# Side-chain replacements in a minibinder against a bacterial DUF4154 domain-containing protein

The starting design was a helical minibinder of 72 residues, modelled with its third helix lying against a bacterial DUF4154 domain-containing protein and its second helix making a smaller contact alongside. All structures were computed, and computation rather than measurement decided whether a replacement strengthened binding, weakened it or left it unchanged.

Target sequence, possibly a single domain of the protein: MALLVAACLAAGHAPDARAQEAAPSEYQVKAAFLYNFAKFVEWPTEAFQDATSPFVIGVLGNDPFEGALDQTVRGKKVNGRAMAVRRLKEEALGGCHILFISASEKRPLWQILGCLKGSSVLTVGEMESFTQAGGIVNFVMKEGRVRFEINADGAERARLRVSSKLLALAKVVRDGKIGKD

Starting binder sequence: GLTGAEQRDLRRLRRAVRKTQRKITRYLAAGDEARTDAAIDIILSLLEQQSKYAPDEVRDALLWLFYLLAQV

Modelled complex:
């Protein structure tokens, strides 16, 4: 079934904007996934400064979204919190709840992930071996479609509770760094 | 390889998913947040059940849902 065609047809009485929309780009799809991860993952209370603190999506490195992420979250809330997109440098990495680590980052992943030890940040990449290095979510392209892996050990170390429904729909991997054999 | 019972289960799940997809589209167009949220919970539960039989179809439906939700 043509998933995108069905969505366009189902919005048939919606005027020209929906009926004329081109197929979403790779990064429009990935932005949609980041937004939905915020809805289906639970952060511990201490990850927020107070009840009014925003939900922060950070982008580290060159921003491949080109405004798609900002557009996706604009005017939306998650669990009553406004959403914000921030372009981050190293010293502010623990101040976000989702951190997208661009493939343009020159620093080795172990150094970036090491800076986040003890914090509750959902790390997201789109690069080979991201989850084996301890990253939590990795986007993979398969036959022109966005897929994702979730490192359950990484999520547990970050004290992030991933919805069981989301886990069932992902390729779940484990890096082995939490448990003993 | 699916058994006859598993094929019947899969057919039932496919019908329920399609019905729920139509509901989500309708509720979103109407701005009905409560019914949209309830239908999302239903479709995610259906997709979880379907994943044992048809994982590629489930992944396609998840892509459809997440993209649709992000457009509003």

Near the beginning of helix 3, the binder faced a basic patch, where its D60 formed a salt bridge with target R145 and its R59 lay close to the like charges of target K142 and R147. The middle of the helix met a hydrophobic surface, with binder L62 against target L169, binder L63 against target V29 and F33, and binder F66 among target F33, N36, F40 and L166. The binder's W64, Y67 and A70 rested on target L3, P24 and A32, respectively. From helix 2, binder L44 reached target K165.

Trial 1. The replacement L44M, in helix 2, gave a predicted gain over the starting design. Leucine had rested on target K165 alone, whereas methionine also reached target F40 and L169. The binder shifted, bringing its L47 against target L169 and its L68 against target L3. The longer, unbranched side chain probably extended more easily to the hydrophobic surface beyond the lysine, although the shift may have contributed too. L44M was carried forward.

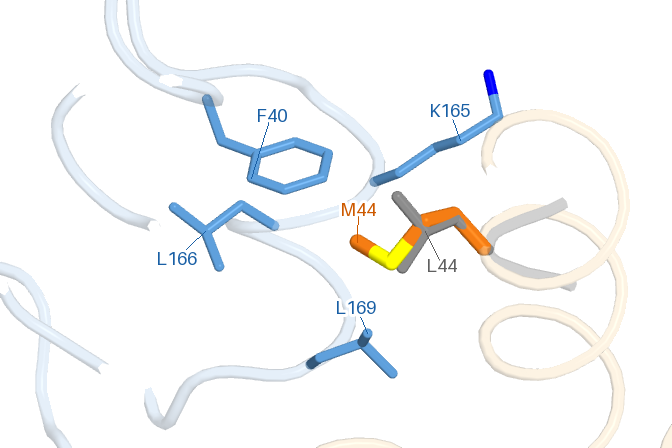
Binder replacement L44M, with the old side chain in gray, the new one in orange, and target F40, K165, L166 and L169 in blue. In every panel, a dashed line is a polar contact in that particular model; the text follows the consensus of the predictions, so the two can differ.

Trial 2. With L69Y, near the end of helix 3, there was a large predicted loss relative to the best design so far. Leucine had lain against target N36, but the tyrosine variant could not be placed on the target with confidence, so its contacts were unknown. A long, rigid aromatic side chain may have been too bulky for the space beside that target helix. Leucine was kept.

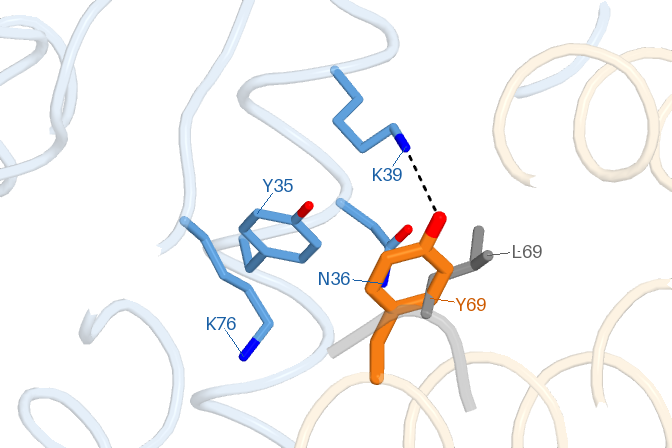
Binder replacement L69Y, shown with target Y35, N36, K39 and K76.

Trial 3. Lengthening an acidic side chain in helix 3 through D60E led to a predicted loss. Glutamate preserved the aspartate's salt bridge with target R145 and added one with target R147. However, the binder moved, and its D56 lost a salt bridge with that same R147, while its L47 and L68 parted from target L169 and L3. The extra methylene group seemed to improve local pairing at the expense of the wider fit, and the replacement was dropped.

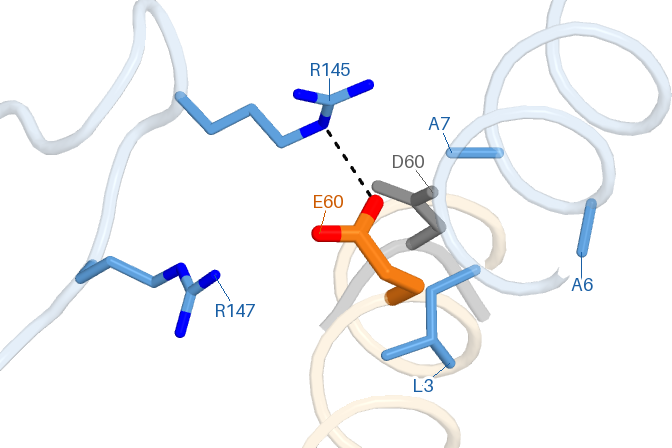
Binder replacement D60E, shown with target L3, A6, A7, R145 and R147.

Trial 4. S45N, in helix 2, left predicted binding about the same. Serine had only grazed target K165, whereas asparagine formed a hydrogen bond with it. In a shifted pose, binder D41 gained a salt bridge with target K165, binder L47 met target A168, and binder E48 exchanged its contact with A168 for a hydrogen bond to target S164. Meanwhile, binder L62 came away from target F148 and L169. The added, mostly polar contacts may have been offset by this lost hydrophobic packing. Serine stayed.

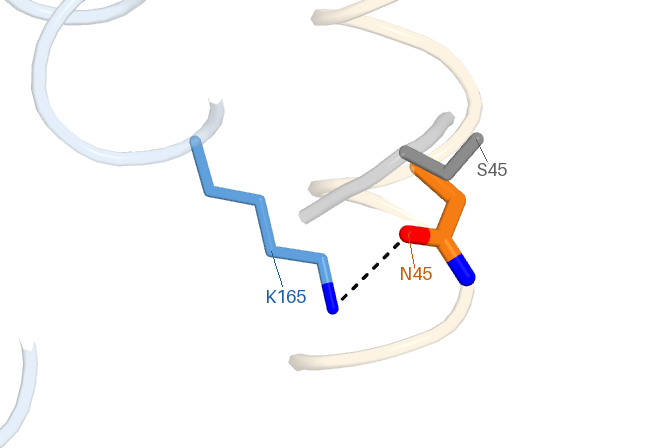
Binder replacement S45N, shown with target K165.

Trial 5. The helix 2 replacement E48H produced a predicted loss. Glutamate and histidine both sat against target A168, so the contacts did not explain the difference. One possibility was that a flexible, negatively charged side chain suited the neighbourhood of target K165 better than a largely neutral ring. Glutamate was retained.

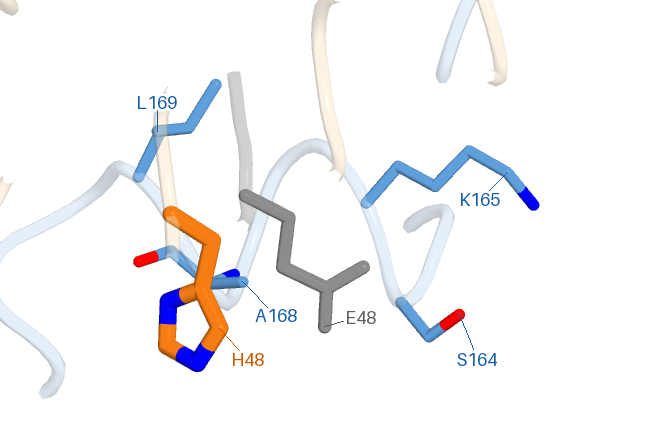
Binder replacement E48H, shown with target S164, K165, A168 and L169.

Trial 6. A70E, at the far end of helix 3, resulted in a large predicted loss. Alanine had set its methyl group against target A32 while its backbone formed a hydrogen bond with target K76. No reliable pose emerged for the glutamate variant. Although the nearby lysine offered an opposite charge, the close approach of the helices probably left little room for a larger side chain that needed to stay hydrated. The replacement was set aside.

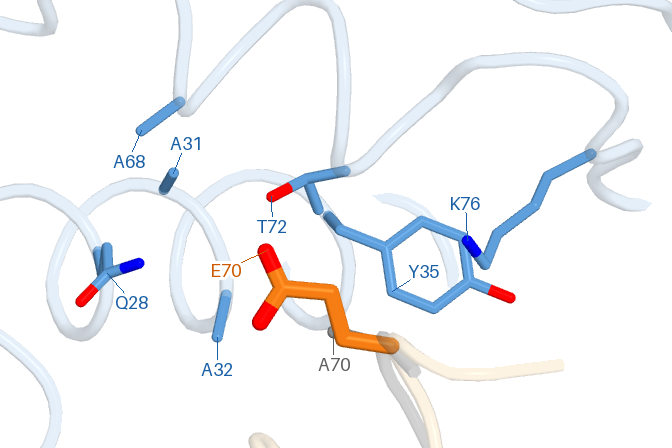
The binder's A70E variant laid onto the earlier design's pose, with target Q28, A31, A32, Y35, A68, T72 and K76.

Trial 7. Enlarging an aromatic side chain in helix 3 with F66W brought a large predicted loss. Phenylalanine had been surrounded by target F33, N36, F40 and L166, with a backbone hydrogen bond to N36. With tryptophan, the arrangement of the complex became too uncertain to assign contacts. This mostly hydrophobic pocket appeared to select for shape, accepting a phenyl ring but not the wider indole. Phenylalanine remained in place.

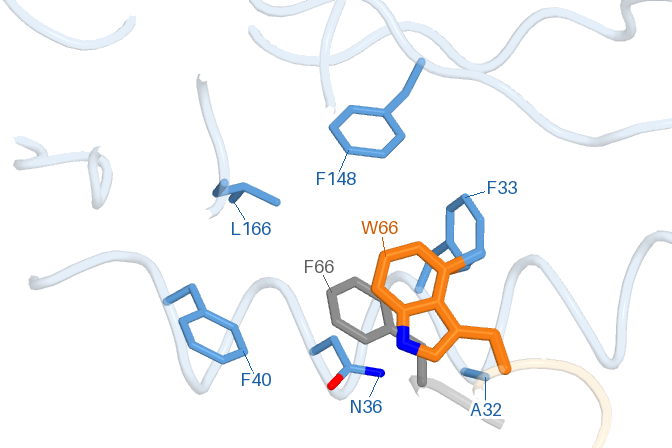
Binder replacement F66W, shown with target A32, F33, N36, F40, F148 and L166.

Trial 8. L63Q, in the middle of helix 3, produced a large predicted gain. Glutamine maintained the leucine's contacts with target V29 and F33 and added a hydrogen bond to the backbone of target V146. Nearby, binder D60 gained a salt bridge with target R147, binder D56 switched from R147 to target K142, and binder L68 left target L3. Glutamine probably suited this border of the hydrophobic surface because its methylene groups could pack while its amide satisfied a polar backbone group. The best design so far became L44M+L63Q.

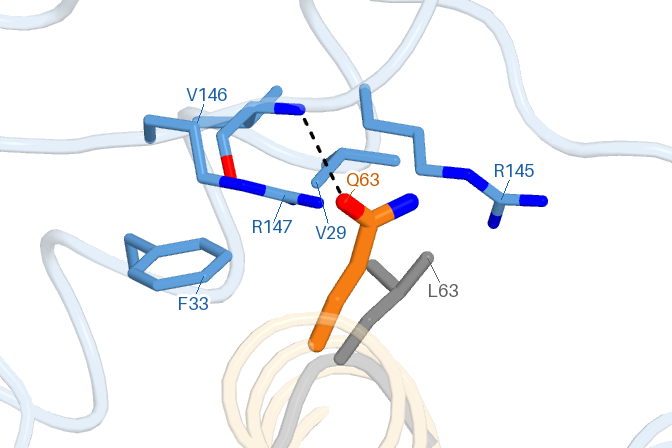
Binder replacement L63Q, shown with target V29, F33, R145, V146 and R147.

Trial 9. At the adjacent binder position, L62Y gave a large predicted loss. Leucine had contacted target F148 and L169. Tyrosine held on to L169 and formed a hydrogen bond with the backbone of target K165, but no longer met F148. Binder M44 and L47 also lost touch with target L169, and the salt bridge between binder D56 and target K142 disappeared. The larger ring seemed to disrupt a hydrophobic cluster that was worth more than the new hydrogen bond. Leucine was kept.

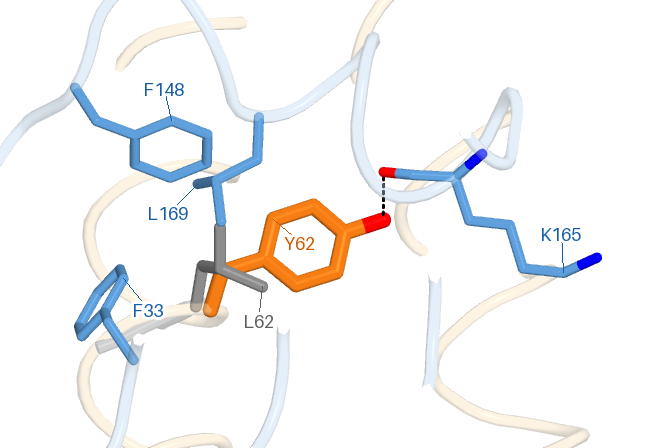
Binder replacement L62Y, shown with target F33, F148, K165 and L169.

Trial 10. L68I, an exchange of isomers in helix 3, was predicted to be neutral. Leucine had touched target A6 and L9, whereas isoleucine found no consistent partner. Elsewhere, binder I40 gained contact with target F40, and binder Y67 lost contact with target Q28. Packing between this position and the target's N-terminal segment therefore appeared to contribute little. The replacement was not adopted.

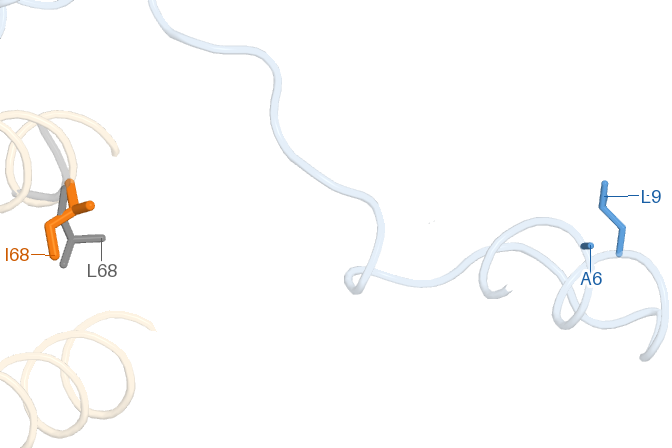
Binder replacement L68I, shown with target A6 and L9.

Trial 11. A70D placed a short acidic side chain at the end of helix 3 and caused a large predicted loss. As with glutamate, the variant had no dependable placement to compare with alanine's packing against target A32 and backbone hydrogen bond to target K76. Shortening the acid had not helped, which suggested that even aspartate was too large, or that a carboxylate was poorly tolerated there. These variants could not separate size from charge, and alanine was retained.

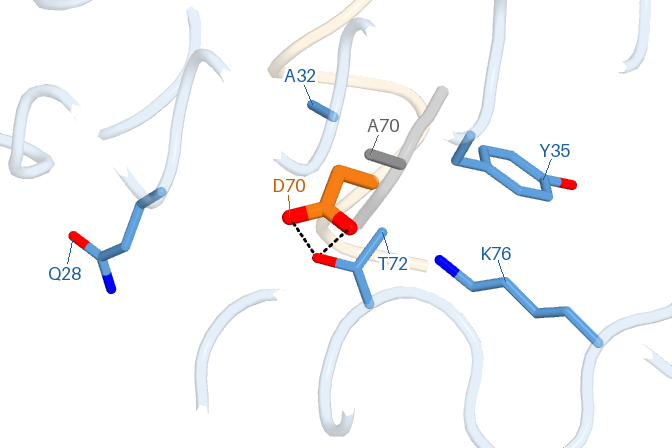
Binder replacement A70D, shown with target Q28, A32, Y35, T72 and K76.

Trial 12. Removing a helix 3 side chain through L69G led to a large predicted loss. In the best design so far, leucine made only glancing contact with target Y35, N36, K39 and K76. Glycine brushed Y35 alone, and binder D56 lost its salt bridge with target K142. Such light packing hardly accounted for the size of the effect, and glycine's flexibility may also have loosened the helical turn carrying binder F66 and A70. Leucine stayed.

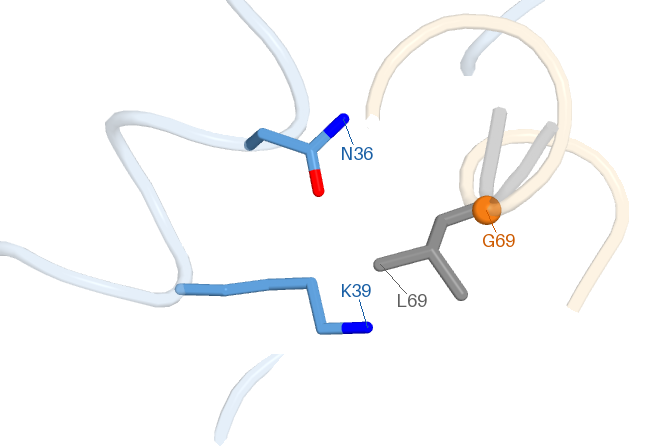
Binder replacement L69G, shown with target N36 and K39.

Trial 13. Shortening a side chain early in helix 3 through V58A led to a large predicted gain. Valine had rested against target L169, which alanine scarcely reached. Binder R59 now lay against L169, although binder M44 lost contact with it, and binder D56 gained a salt bridge and a backbone hydrogen bond with target R147. The smaller residue may have let its neighbours settle more closely onto the target, and alanine's greater preference for helices may also have helped. The best design so far became L44M+V58A+L63Q.

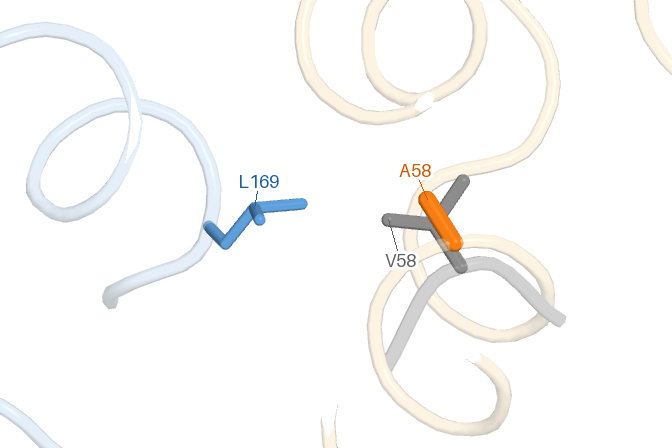
Binder replacement V58A, shown with target L169.

Trial 14. L69T, in helix 3, yielded neither a clear predicted gain nor a loss. Threonine exchanged leucine's packing against target N36 for a hydrogen bond to the same residue, while binder Y67 and A70 picked up contacts with target V29 and Y35, respectively. Taken with the tyrosine and glycine variants, this suggested that the position needed a side chain of moderate size, which could be polar or nonpolar. The replacement was not carried forward.

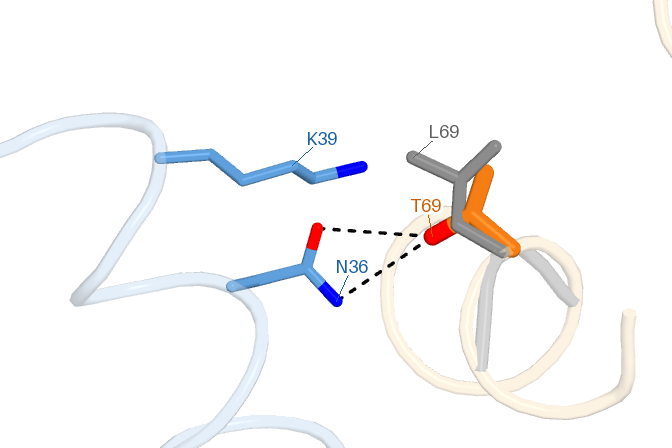
Binder replacement L69T, shown with target N36 and K39.

Trial 15. Adding a negative charge to helix 2 with S45E made no appreciable difference to predicted binding. Serine by now lay against target K165, and glutamate did likewise without forming a salt bridge. As with asparagine earlier, a larger polar group offered no net advantage, perhaps because water competed effectively for the lysine's charged tip. Serine was kept.

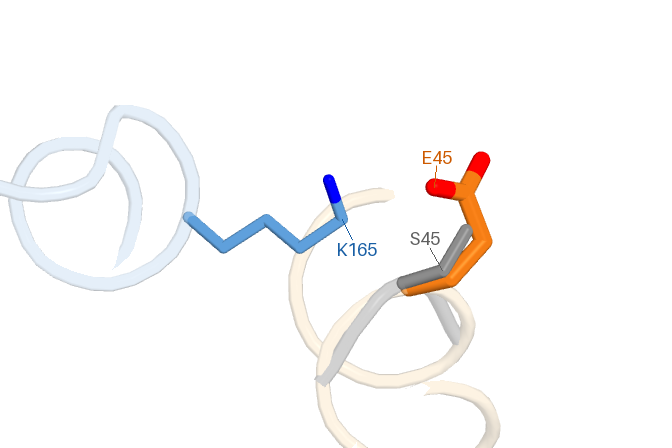
Binder replacement S45E, shown with target K165.

Trial 16. With L68N, in helix 3, predicted binding was essentially unchanged. Leucine had no persistent contact with the target in the best design so far, and asparagine made none either. In agreement with the isoleucine variant, the position seemed to lie outside the working interface, where hydrophobic and polar side chains served about equally well. Leucine remained.

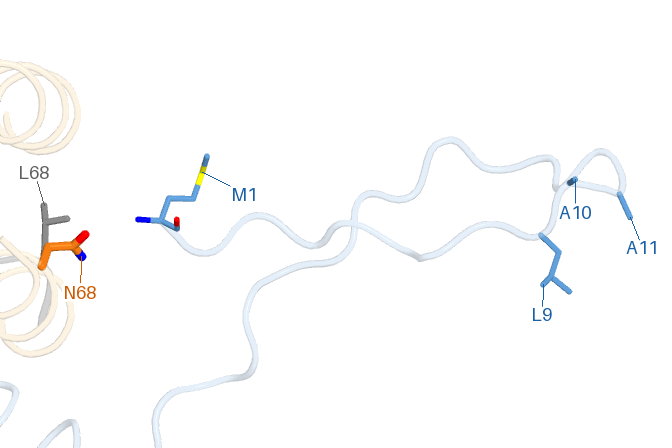
Binder replacement L68N, shown with target M1, L9, A10 and A11.

Trial 17. D56S removed a charge at the beginning of helix 3 and was predicted to be neutral. Aspartate had formed salt bridges with target K142 and R147, as well as a backbone hydrogen bond to R147. Serine gave up the salt bridges but preserved the backbone bond and added a side-chain hydrogen bond to R147. The charge thus appeared dispensable when a small polar residue could maintain the link to this target strand. Aspartate was retained.

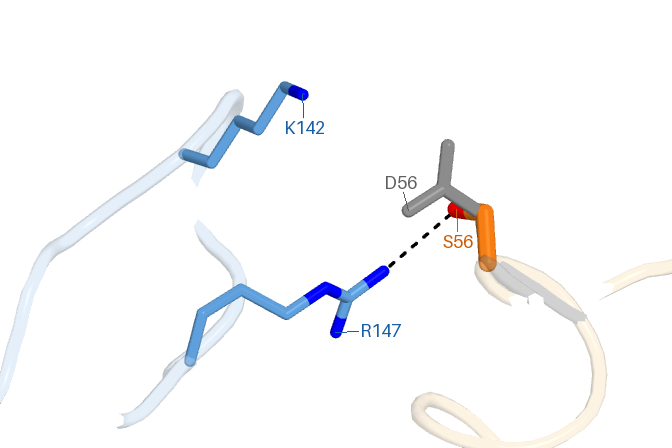
Binder replacement D56S, shown with target K142 and R147.

Trial 18. T25S, in helix 1, left predicted binding much as it was. Neither threonine nor serine was in lasting contact with the target. Removing a methyl group away from the interface presumably did little to the helices that formed the binding face, and the replacement was not adopted.

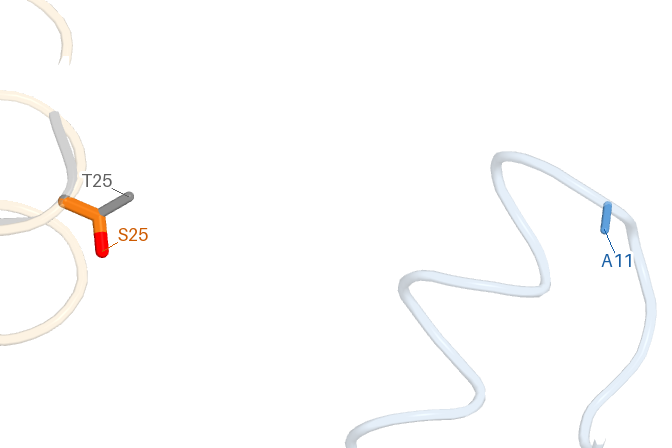
Binder replacement T25S, shown with target A11.

The best design overall was L44M+V58A+L63Q, which showed a large predicted gain over the starting design and had a confidently modelled interface.

Final binder sequence: GLTGAEQRDLRRLRRAVRKTQRKITRYLAAGDEARTDAAIDIIMSLLEQQSKYAPDEARDALQWLFYLLAQV

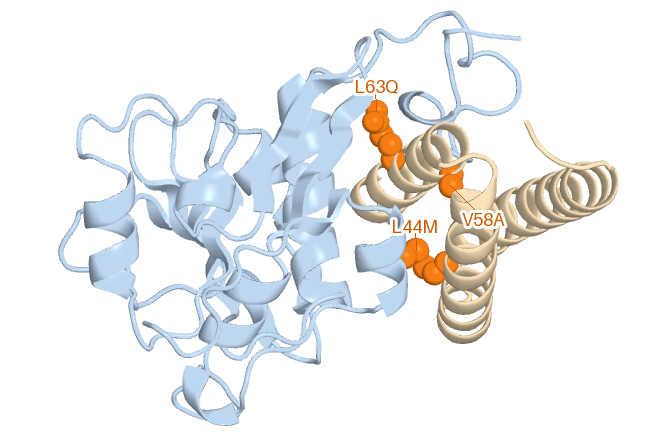
The whole final complex, with the target in pale blue, the binder in pale orange, and the side chains that differ from the start as orange spheres.

Against this target, the predictions favored a closely fitted hydrophobic centre on binder helix 3. They preferred phenylalanine at binder position 66, among target F33, N36, F40 and L166; leucine at position 62, against target F148 and L169; and alanine at position 70, against target A32. Helix 2 supported this centre with a flexible methionine at position 44, reaching target F40 and K165, and glutamate at position 48, beside target K165 and A168.

Toward the target's strands, the predictions favored polar side chains and hydrogen bonds involving the backbone. Glutamine at binder position 63 combined packing with a bond to target V146, and aspartate at position 60 paired with target R145 and R147, while aspartate or serine served at position 56. A small alanine was preferred at position 58, next to binder R59, which in the final model formed hydrogen bonds with the backbone of target L169 and A170. Binder position 69 accepted leucine or threonine, and positions 25, 45 and 68 were indifferent to the replacements tried.

The predictions disfavored larger aromatic side chains at binder positions 62, 66 and 69, acids at 70, glycine at 69, glutamate at 60 and histidine at 48. An added hydrogen bond or salt bridge appeared to help only when the surrounding hydrophobic packing was largely preserved.